An antibody Fv against the ligand binding domain of an AsnC/Lrp transcription regulator

A site that mixes exposed hydrocarbon, charges of both signs and open backbone poses a chemical problem: a binder must cover the nonpolar parts without leaving polar groups unpartnered. Such a site spans a helix, a loop and adjoining strands in this TACK group protein, an AsnC/Lrp ligand binding domain-containing transcription regulator. All structures and binding effects described here are model predictions, not experimental findings.

Target sequence: MVKACLLIKAVPPKCDNLLSEISQVRGVKKTFLVYGRADLVVFMEAIDFDGILDIIARIHLMDGVRSTETLIEAW

Starting design: VH: QVQLQESGPGLVKPSETLSLTCTVSGGSISKNFWSWIRQPPGKGLEWIGYIYSRYTPRYNPSLKSRVTISVDTAKNQFSLNLNSVTAADTAVYYCARAKMILEGGIAFPTPMDVWGQGTPVTVSS VL: DIVMTQSPLSLPVTPGEPASMSCRSSQSLLDSDGYNYLDWYLQKPGQSPQLLIYLNSNRFSGVSDRFSGSGSGTNFTLKISRVEAEDVGVYYCMQNFEKPFTFGPGTKVDIK

Computed backbone of the complex, before any changes:
Amino acid sequence: MVKACLLIKAVPPKCDNLLSEISQVRGVKKTFLVYGRADLVVFMEAIDFDGILDIIARIHLMDGVRSTETLIEAW
Amino acid sequence: QVQLQESGPGLVKPSETLSLTCTVSGGSISKNFWSWIRQPPGKGLEWIGYIYSRYTPRYNPSLKSRVTISVDTAKNQFSLNLNSVTAADTAVYYCARAKMILEGGIAFPTPMDVWGQGTPVTVSS
Amino acid sequence: DIVMTQSPLSLPVTPGEPASMSCRSSQSLLDSDGYNYLDWYLQKPGQSPQLLIYLNSNRFSGVSDRFSGSGSGTNFTLKISRVEAEDVGVYYCMQNFEKPFTFGPGTKVDIK
Repeated sequence: MVKACLLIKAVPPKCDNLLSEISQVRGVKKTFLVYGRADLVVFMEAIDFDGILDIIARIHLMDGVRSTETLIEAW
Repeated sequence: QVQLQESGPGLVKPSETLSLTCTVSGGSISKNFWSWIRQPPGKGLEWIGYIYSRYTPRYNPSLKSRVTISVDTAKNQFSLNLNSVTAADTAVYYCARAKMILEGGIAFPTPMDVWGQGTPVTVSS
Repeated sequence: DIVMTQSPLSLPVTPGEPASMSCRSSQSLLDSDGYNYLDWYLQKPGQSPQLLIYLNSNRFSGVSDRFSGSGSGTNFTLKISRVEAEDVGVYYCMQNFEKPFTFGPGTKVDIK
């Protein structure tokens, strides 16, 4: 299992819809809106790193996503 | 090397559906972004939309009500359907691979790094 | 939608000399990550577009180091240090800061 935290920069009016859409993606464990450098934070896991990249690509497909920064669990 | 080729009819009557297919060779249709772009005669480029694998595609809002993009993994193809066409839909249509850029742990929006040759489509009676 | 504009629309050039063209956006393409979400494409006569520059300043694989992108925010420049005959075509900027992705009208580069 690979665990990751995704920081999402997004178009502000789209954030509520993104929260709902992202939470339905397989492998996403928790999603919430934040203030600061990012607009959403996503906790996710997959069998391997390719699975993490697939979730990131699915998120990038969504309306209102600009860029994402991935933090992989060090363990 | 990934190569893309558009195919479909070059002439479509007004009010009918424009249907184009992009055949992908030298790579898999899965795990890539696939875009459609068009260029009206003597004008610039317009992004139509894109799809990642077989997930829900995203469209330019200007075309959203009339456009469908889909993937056929068995044929290694993706397709464009544009309903209810008018003369304003006359253009050269391009398919492209849109590649997600990964740099320093950051994933960026997808530039189109591989393009098909383009296929001209005329909407005329 | 983010509106992209380019100037000049027509740019006559002399081989061996430098060339420069501008791209402007209706809103900033600079994000807090420090990157500008702007790409440059070249469409040579009778060909499909090809990627030159991504993220404003990164040359795509195989692109000559004669090409460079600069600028930030709403104002961007593409430079060719020494023009060659094969550089003829229409240069488009495109923003991918938010959907729908939008292109500028193009700068047509021709030999004088």

The prefixes H: and L: mark the antibody's heavy and light chains, each numbered sequentially, and target residues carry no prefix. Initially, CDR-H1 and CDR-H2 covered the helix around Ala57 and Leu61, CDR-H3 reached the strand at Thr68, and the light chain met Lys9, Arg66 and Ser67. The starting design was the first running best, and each mutant was built on and compared with the running best of the time.

H:Tyr55Val replaced a CDR-H2 ring that rested against Arg58. The mutant ranked far worse, and no reliable pose emerged. A short, branched valine probably could not replace the broad face that tyrosine offers an arginine.

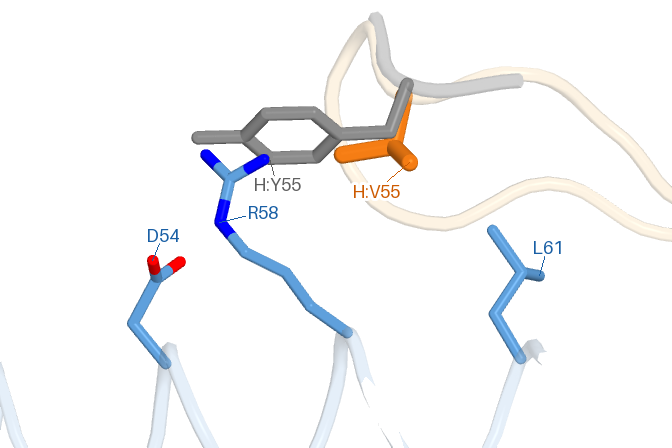
H:Tyr55Val near Asp54, Arg58 and Leu61, with the old side chain gray, the new one orange and target residues blue. In every panel, a dashed line is a polar contact in that particular model; some don't hold up in repeat predictions, and the text doesn't count them.

H:Arg54Ser + H:Ala107Ile changed a CDR-H2 arginine with no lasting target contact and a CDR-H3 alanine that touched His60 and hydrogen-bonded to Thr68, backbone to backbone. Predicted binding improved, making this the running best. Isoleucine kept both interactions, and serine made none. H:Phe108 met Ser67 and H:Tyr55 bonded to Asp54, although CDR-H3 lost contacts with Ile56, Glu69 and Thr70. The larger side chain may have reseated the loop, but this pair alone could not apportion credit.

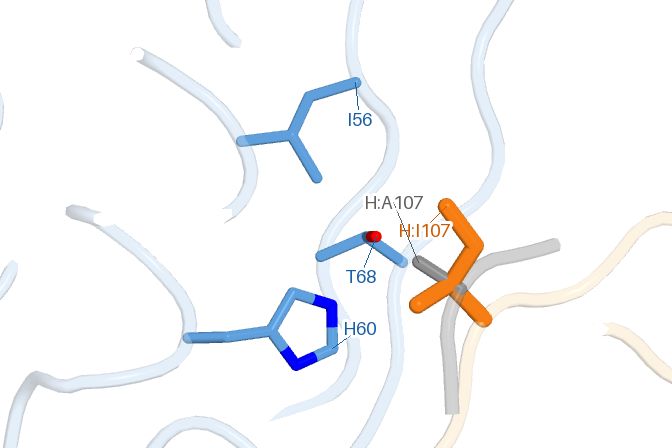
H:Ala107Ile with Ile56, His60 and Thr68.

H:Pro111Val altered a CDR-H3 residue that had no steady contact with the target. Predicted binding was much stronger, and the edit was carried forward. Valine also stayed clear of the target, but H:Ile107 now reached Ile56 and L:Lys99 bonded to the His60 backbone, while L:Asp31 lost a salt bridge to Arg66. Removing proline's backbone constraint may have let the loop settle more favorably.

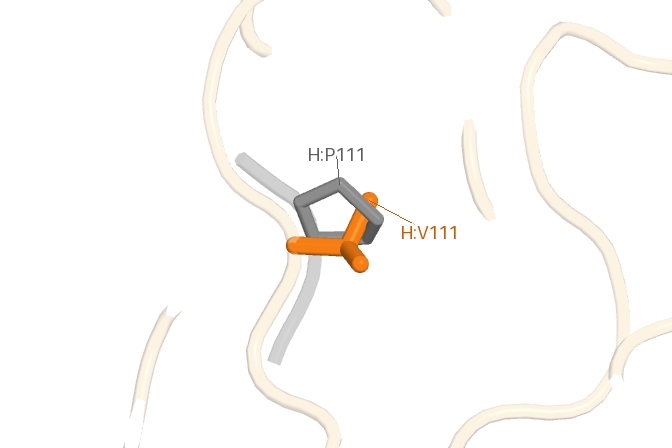
H:Pro111Val, with no target residue close enough to be drawn.

L:Glu98Ser removed a CDR-L3 carboxylate that formed a salt bridge with Arg66. This mutant ranked worse. Serine, short and neutral, found no steady partner, and a new bridge from L:Asp31 to Arg66 apparently did not compensate.

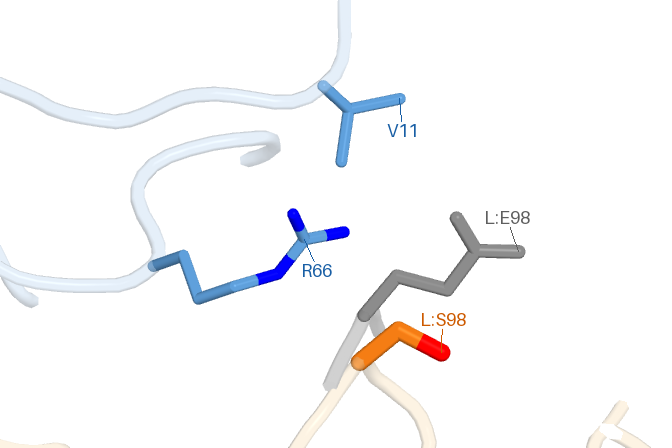
L:Glu98Ser with Val11 and Arg66.

In CDR-L1, L:Tyr37Gln exchanged a residue that lay against Arg66 and hydrogen-bonded to Ser67. Predicted binding was greatly reduced. Glutamine bonded to the Arg66 backbone, but the original contacts disappeared, as did the hydrogen bond from the L:Phe97 backbone to Arg66. A flexible amide seemed a poor substitute for a ring that both packs and bonds.

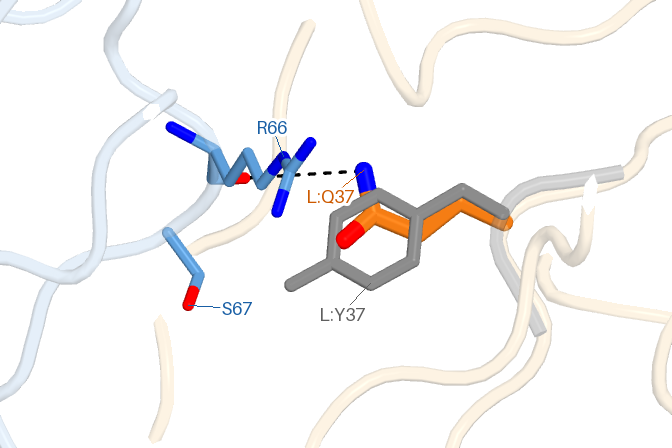
L:Tyr37Gln with Arg66 and Ser67.

H:Tyr55Leu returned to the ring beside Arg58, and the mutant ranked far worse. Leucine touched both Arg58 and Leu61, while contacts with Met62 and Asp63 were lost elsewhere. Taken with valine, this suggested that aliphatic bulk could not replace tyrosine's flat ring or its hydroxyl.

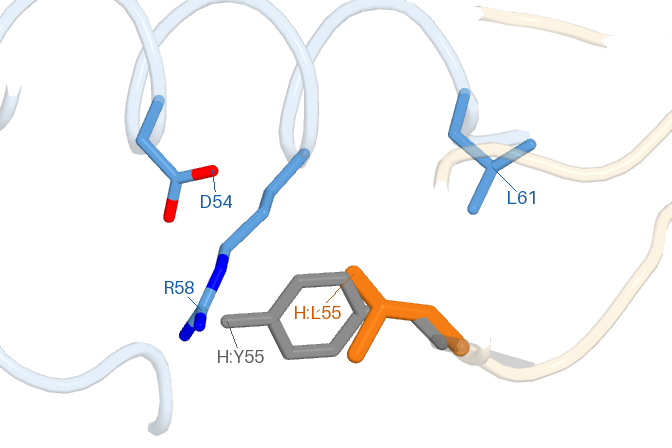
H:Tyr55Leu with Asp54, Arg58 and Leu61.

L:Tyr37Lys + L:Lys99Asn changed the tyrosine at Arg66 and Ser67, along with a CDR-L3 lysine that touched Asp63 and bonded to the backbone of His60, Leu61 and Met62. Predicted binding was much weaker. The new lysine only grazed Ser67, asparagine held no steady contact, and H:Arg58 lost its salt bridge to Glu21. Carbonyls at the end of a helix welcome a positive charge, which asparagine lacks, though either edit could have caused the decline.

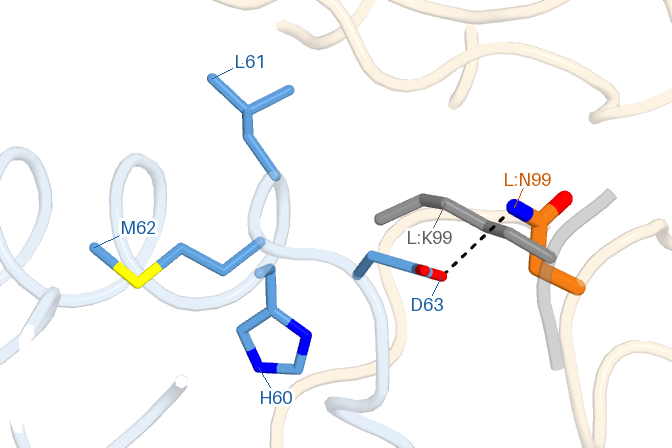
L:Lys99Asn with His60, Leu61, Met62 and Asp63.

H:Ile106Val + H:Ile107Leu altered neighbors in CDR-H3. The former skimmed Ser67, Thr68 and Glu69, while the latter packed against Ile56 and His60 and paired with the Thr68 backbone. The pair ranked far worse. Valine touched Glu69, and leucine lay against Leu53 and Ile56, giving up His60 and Thr68. Leucine's different branching may have displaced the loop, although that edit was not tested alone.

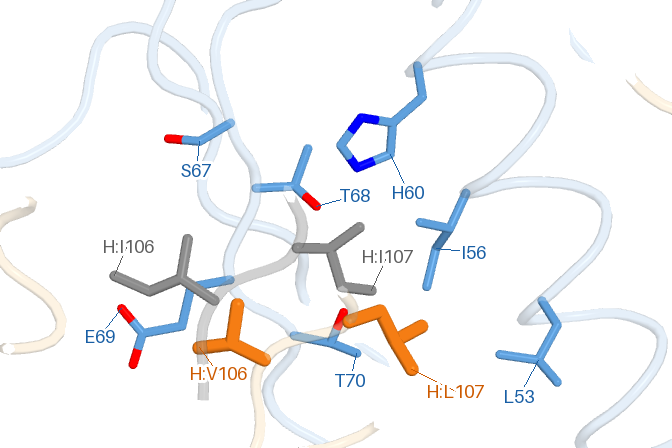
H:Ile106Val + H:Ile107Leu with Leu53, Ile56, His60 and Ser67 through Thr70.

H:Tyr55Phe + L:Lys99Arg removed the hydroxyl from the ring on Arg58 and enlarged the cation at the helix end. Predicted binding was sharply reduced. Phenylalanine touched Asp54, Arg58 and Leu61, and arginine kept the backbone bonds but not the Asp63 contact. H:Tyr50 lost its bond to His60, and H:Arg58 its bridge to Glu21. One or both of these conservative edits may have shifted the fit along the helix.

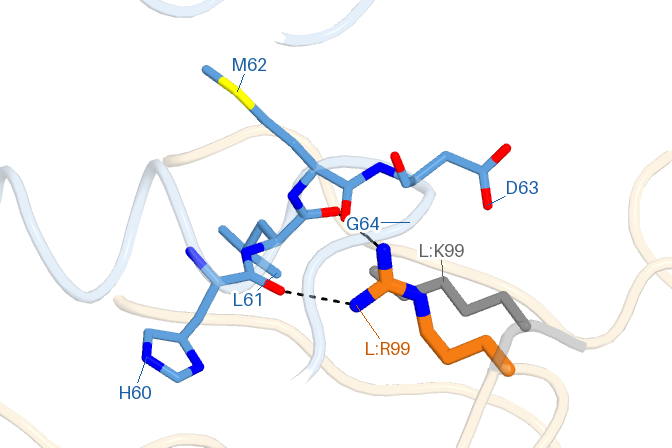
L:Lys99Arg with His60, Leu61, Met62, Asp63 and Gly64.

H:Met100Ile + L:Phe97Tyr changed a CDR-H3 methionine lying on Ala57 and His60 and a CDR-L3 phenylalanine that packed against Arg66 and bonded to it through its backbone. Predicted binding was weaker. Tyrosine added a hydrogen bond to Arg66, whereas isoleucine kept His60 but lost Ala57. Poorer coverage of the helix may have outweighed the new bond, though the two effects were not separated.

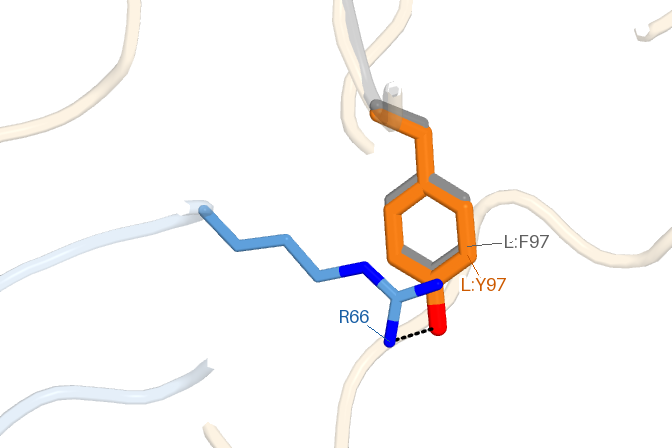
L:Phe97Tyr with Arg66.

H:Tyr52Ser shortened a CDR-H2 residue that bonded to Asp54 and covered Ala57, Arg58 and Leu61. It ranked far worse. Serine merely brushed Leu61, and the H:Ile107 contact with Ile56 and the L:Glu98 bridge to Arg66 also vanished. The ring probably both covered the helix and carried the hydroxyl within reach of Asp54.

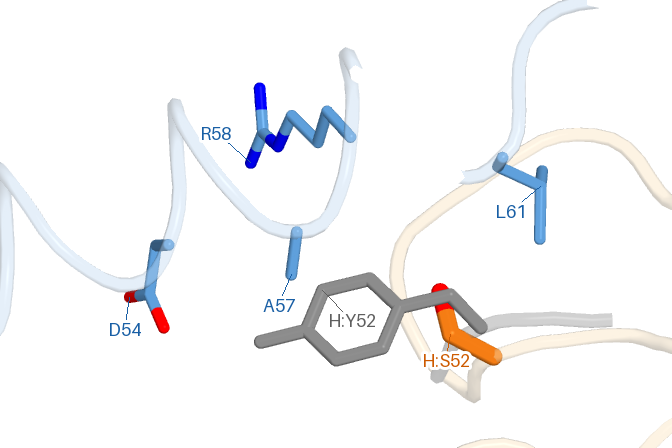
H:Tyr52Ser with Asp54, Ala57, Arg58 and Leu61.

H:Ile107Ala restored the original residue where isoleucine touched Ile56 and His60 and paired with Thr68. Predicted binding was reduced. Alanine kept His60 and Thr68, even adding a hydrogen bond from its backbone to His60, but did not reach Ile56. This single edit showed that isoleucine was preferred in this background, probably for its extra nonpolar packing.

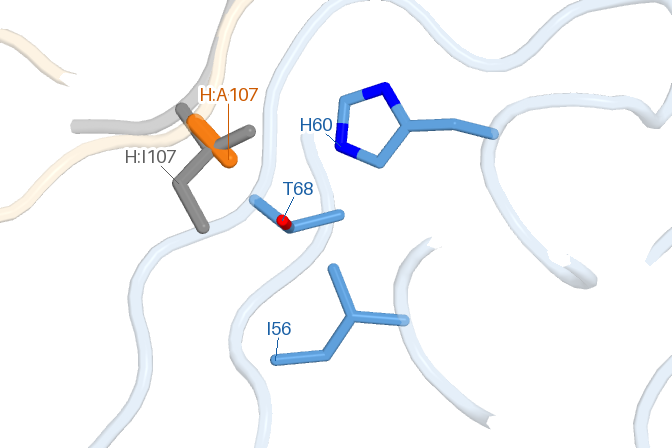
H:Ile107Ala with Ile56, His60 and Thr68.

H:Tyr50Arg + H:Pro109Ala replaced a CDR-H2 tyrosine that bonded to the His60 backbone and touched Leu61, plus a CDR-H3 proline resting on Arg66. Predicted binding was far weaker. Arginine preserved the hydrogen bond but not the packing, alanine lost Arg66, and the bridge to Glu21 broke. Lost packing at either position could have been responsible.

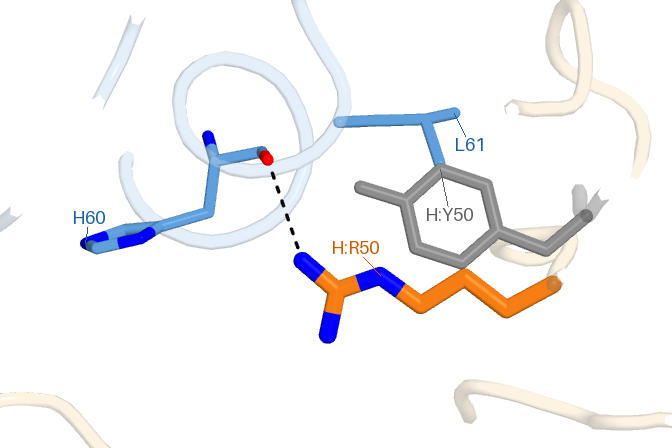
H:Tyr50Arg with His60 and Leu61.

H:Ile106Met + L:Asp33Thr changed peripheral residues, the first skimming Ser67 through Glu69 and the second, in CDR-L1, just reaching Lys9 and Ser67. Predicted binding was essentially unchanged, and the running best stayed. Methionine grazed Thr68 and Glu69, while threonine packed against Lys9. Neither original side chain seemed to contribute much.

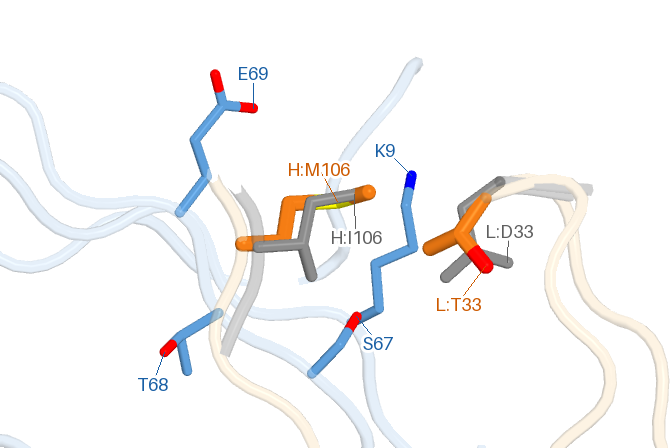
H:Ile106Met + L:Asp33Thr with Lys9, Ser67, Thr68 and Glu69.

H:Met100Leu + H:Ile106Thr altered the methionine on Ala57 and His60 and the same lightly engaged isoleucine. The mutant ranked about the same and was not carried forward. Threonine remained marginal, and L:Lys99 lost its bond to His60. Leucine, unlike the earlier isoleucine at H:100, kept both helix contacts, which may explain its acceptance.

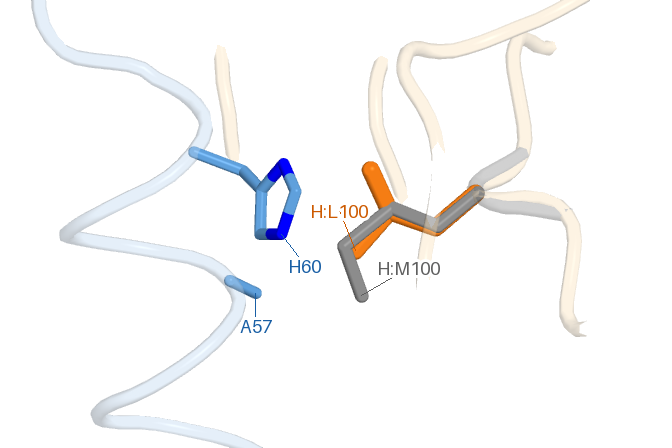
H:Met100Leu with Ala57 and His60.

H:Ile51Leu + L:Asp31Glu changed a CDR-H2 residue scarcely touching Leu61 and a CDR-L1 aspartate salt-bridged to Lys9. Predicted binding was greatly reduced. Leucine remained marginal, and glutamate kept the bridge but pressed against the like-charged Glu69. Heavy-chain contacts with His60, Arg58 and Glu21 were also lost. Charge repulsion was a plausible cause, though leucine might instead have disturbed CDR-H2.

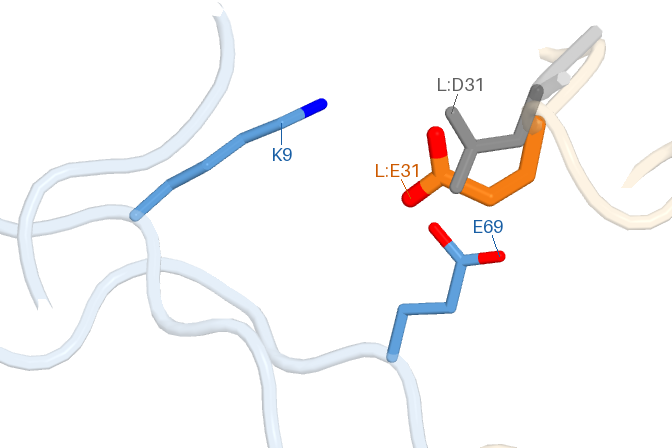
L:Asp31Glu with Lys9 and Glu69, the old binder laid onto the new pose.

The best design overall was H:Arg54Ser + H:Ala107Ile + H:Pro111Val, which ranked far better than the start and had a confidently predicted interface.

Final design: VH: QVQLQESGPGLVKPSETLSLTCTVSGGSISKNFWSWIRQPPGKGLEWIGYIYSSYTPRYNPSLKSRVTISVDTAKNQFSLNLNSVTAADTAVYYCARAKMILEGGIIFPTVMDVWGQGTPVTVSS VL: DIVMTQSPLSLPVTPGEPASMSCRSSQSLLDSDGYNYLDWYLQKPGQSPQLLIYLNSNRFSGVSDRFSGSGSGTNFTLKISRVEAEDVGVYYCMQNFEKPFTFGPGTKVDIK

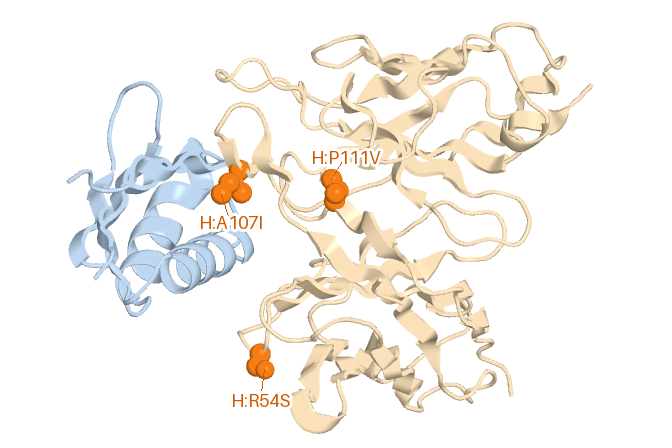
The final complex, with the target pale blue, the binder pale orange and side chains differing from the start as orange spheres.

On the target's helix, the predictions favored tyrosines at H:52 and H:55, covering Arg58 and bonding to Asp54, with H:Phe33 and H:Tyr50 retained on Leu61 and methionine or leucine at H:100 over Ala57 and His60. In CDR-H3 they favored isoleucine at H:107, touching Ile56 while its backbone paired with Thr68, and valine over proline at H:111, away from the target. Around Arg66 they favored tyrosine at L:37 and glutamate at L:98. The best design also kept L:Lys99 at the helix end, H:Arg58 at Glu21 and L:Asp31 at Lys9, although edits never isolated their contributions. H:106 and L:33 appeared tolerant. The predictions argued against replacing the contacting tyrosines with nonaromatic residues, removing Arg66's acidic partner and, less certainly, extending a negative charge toward Glu69.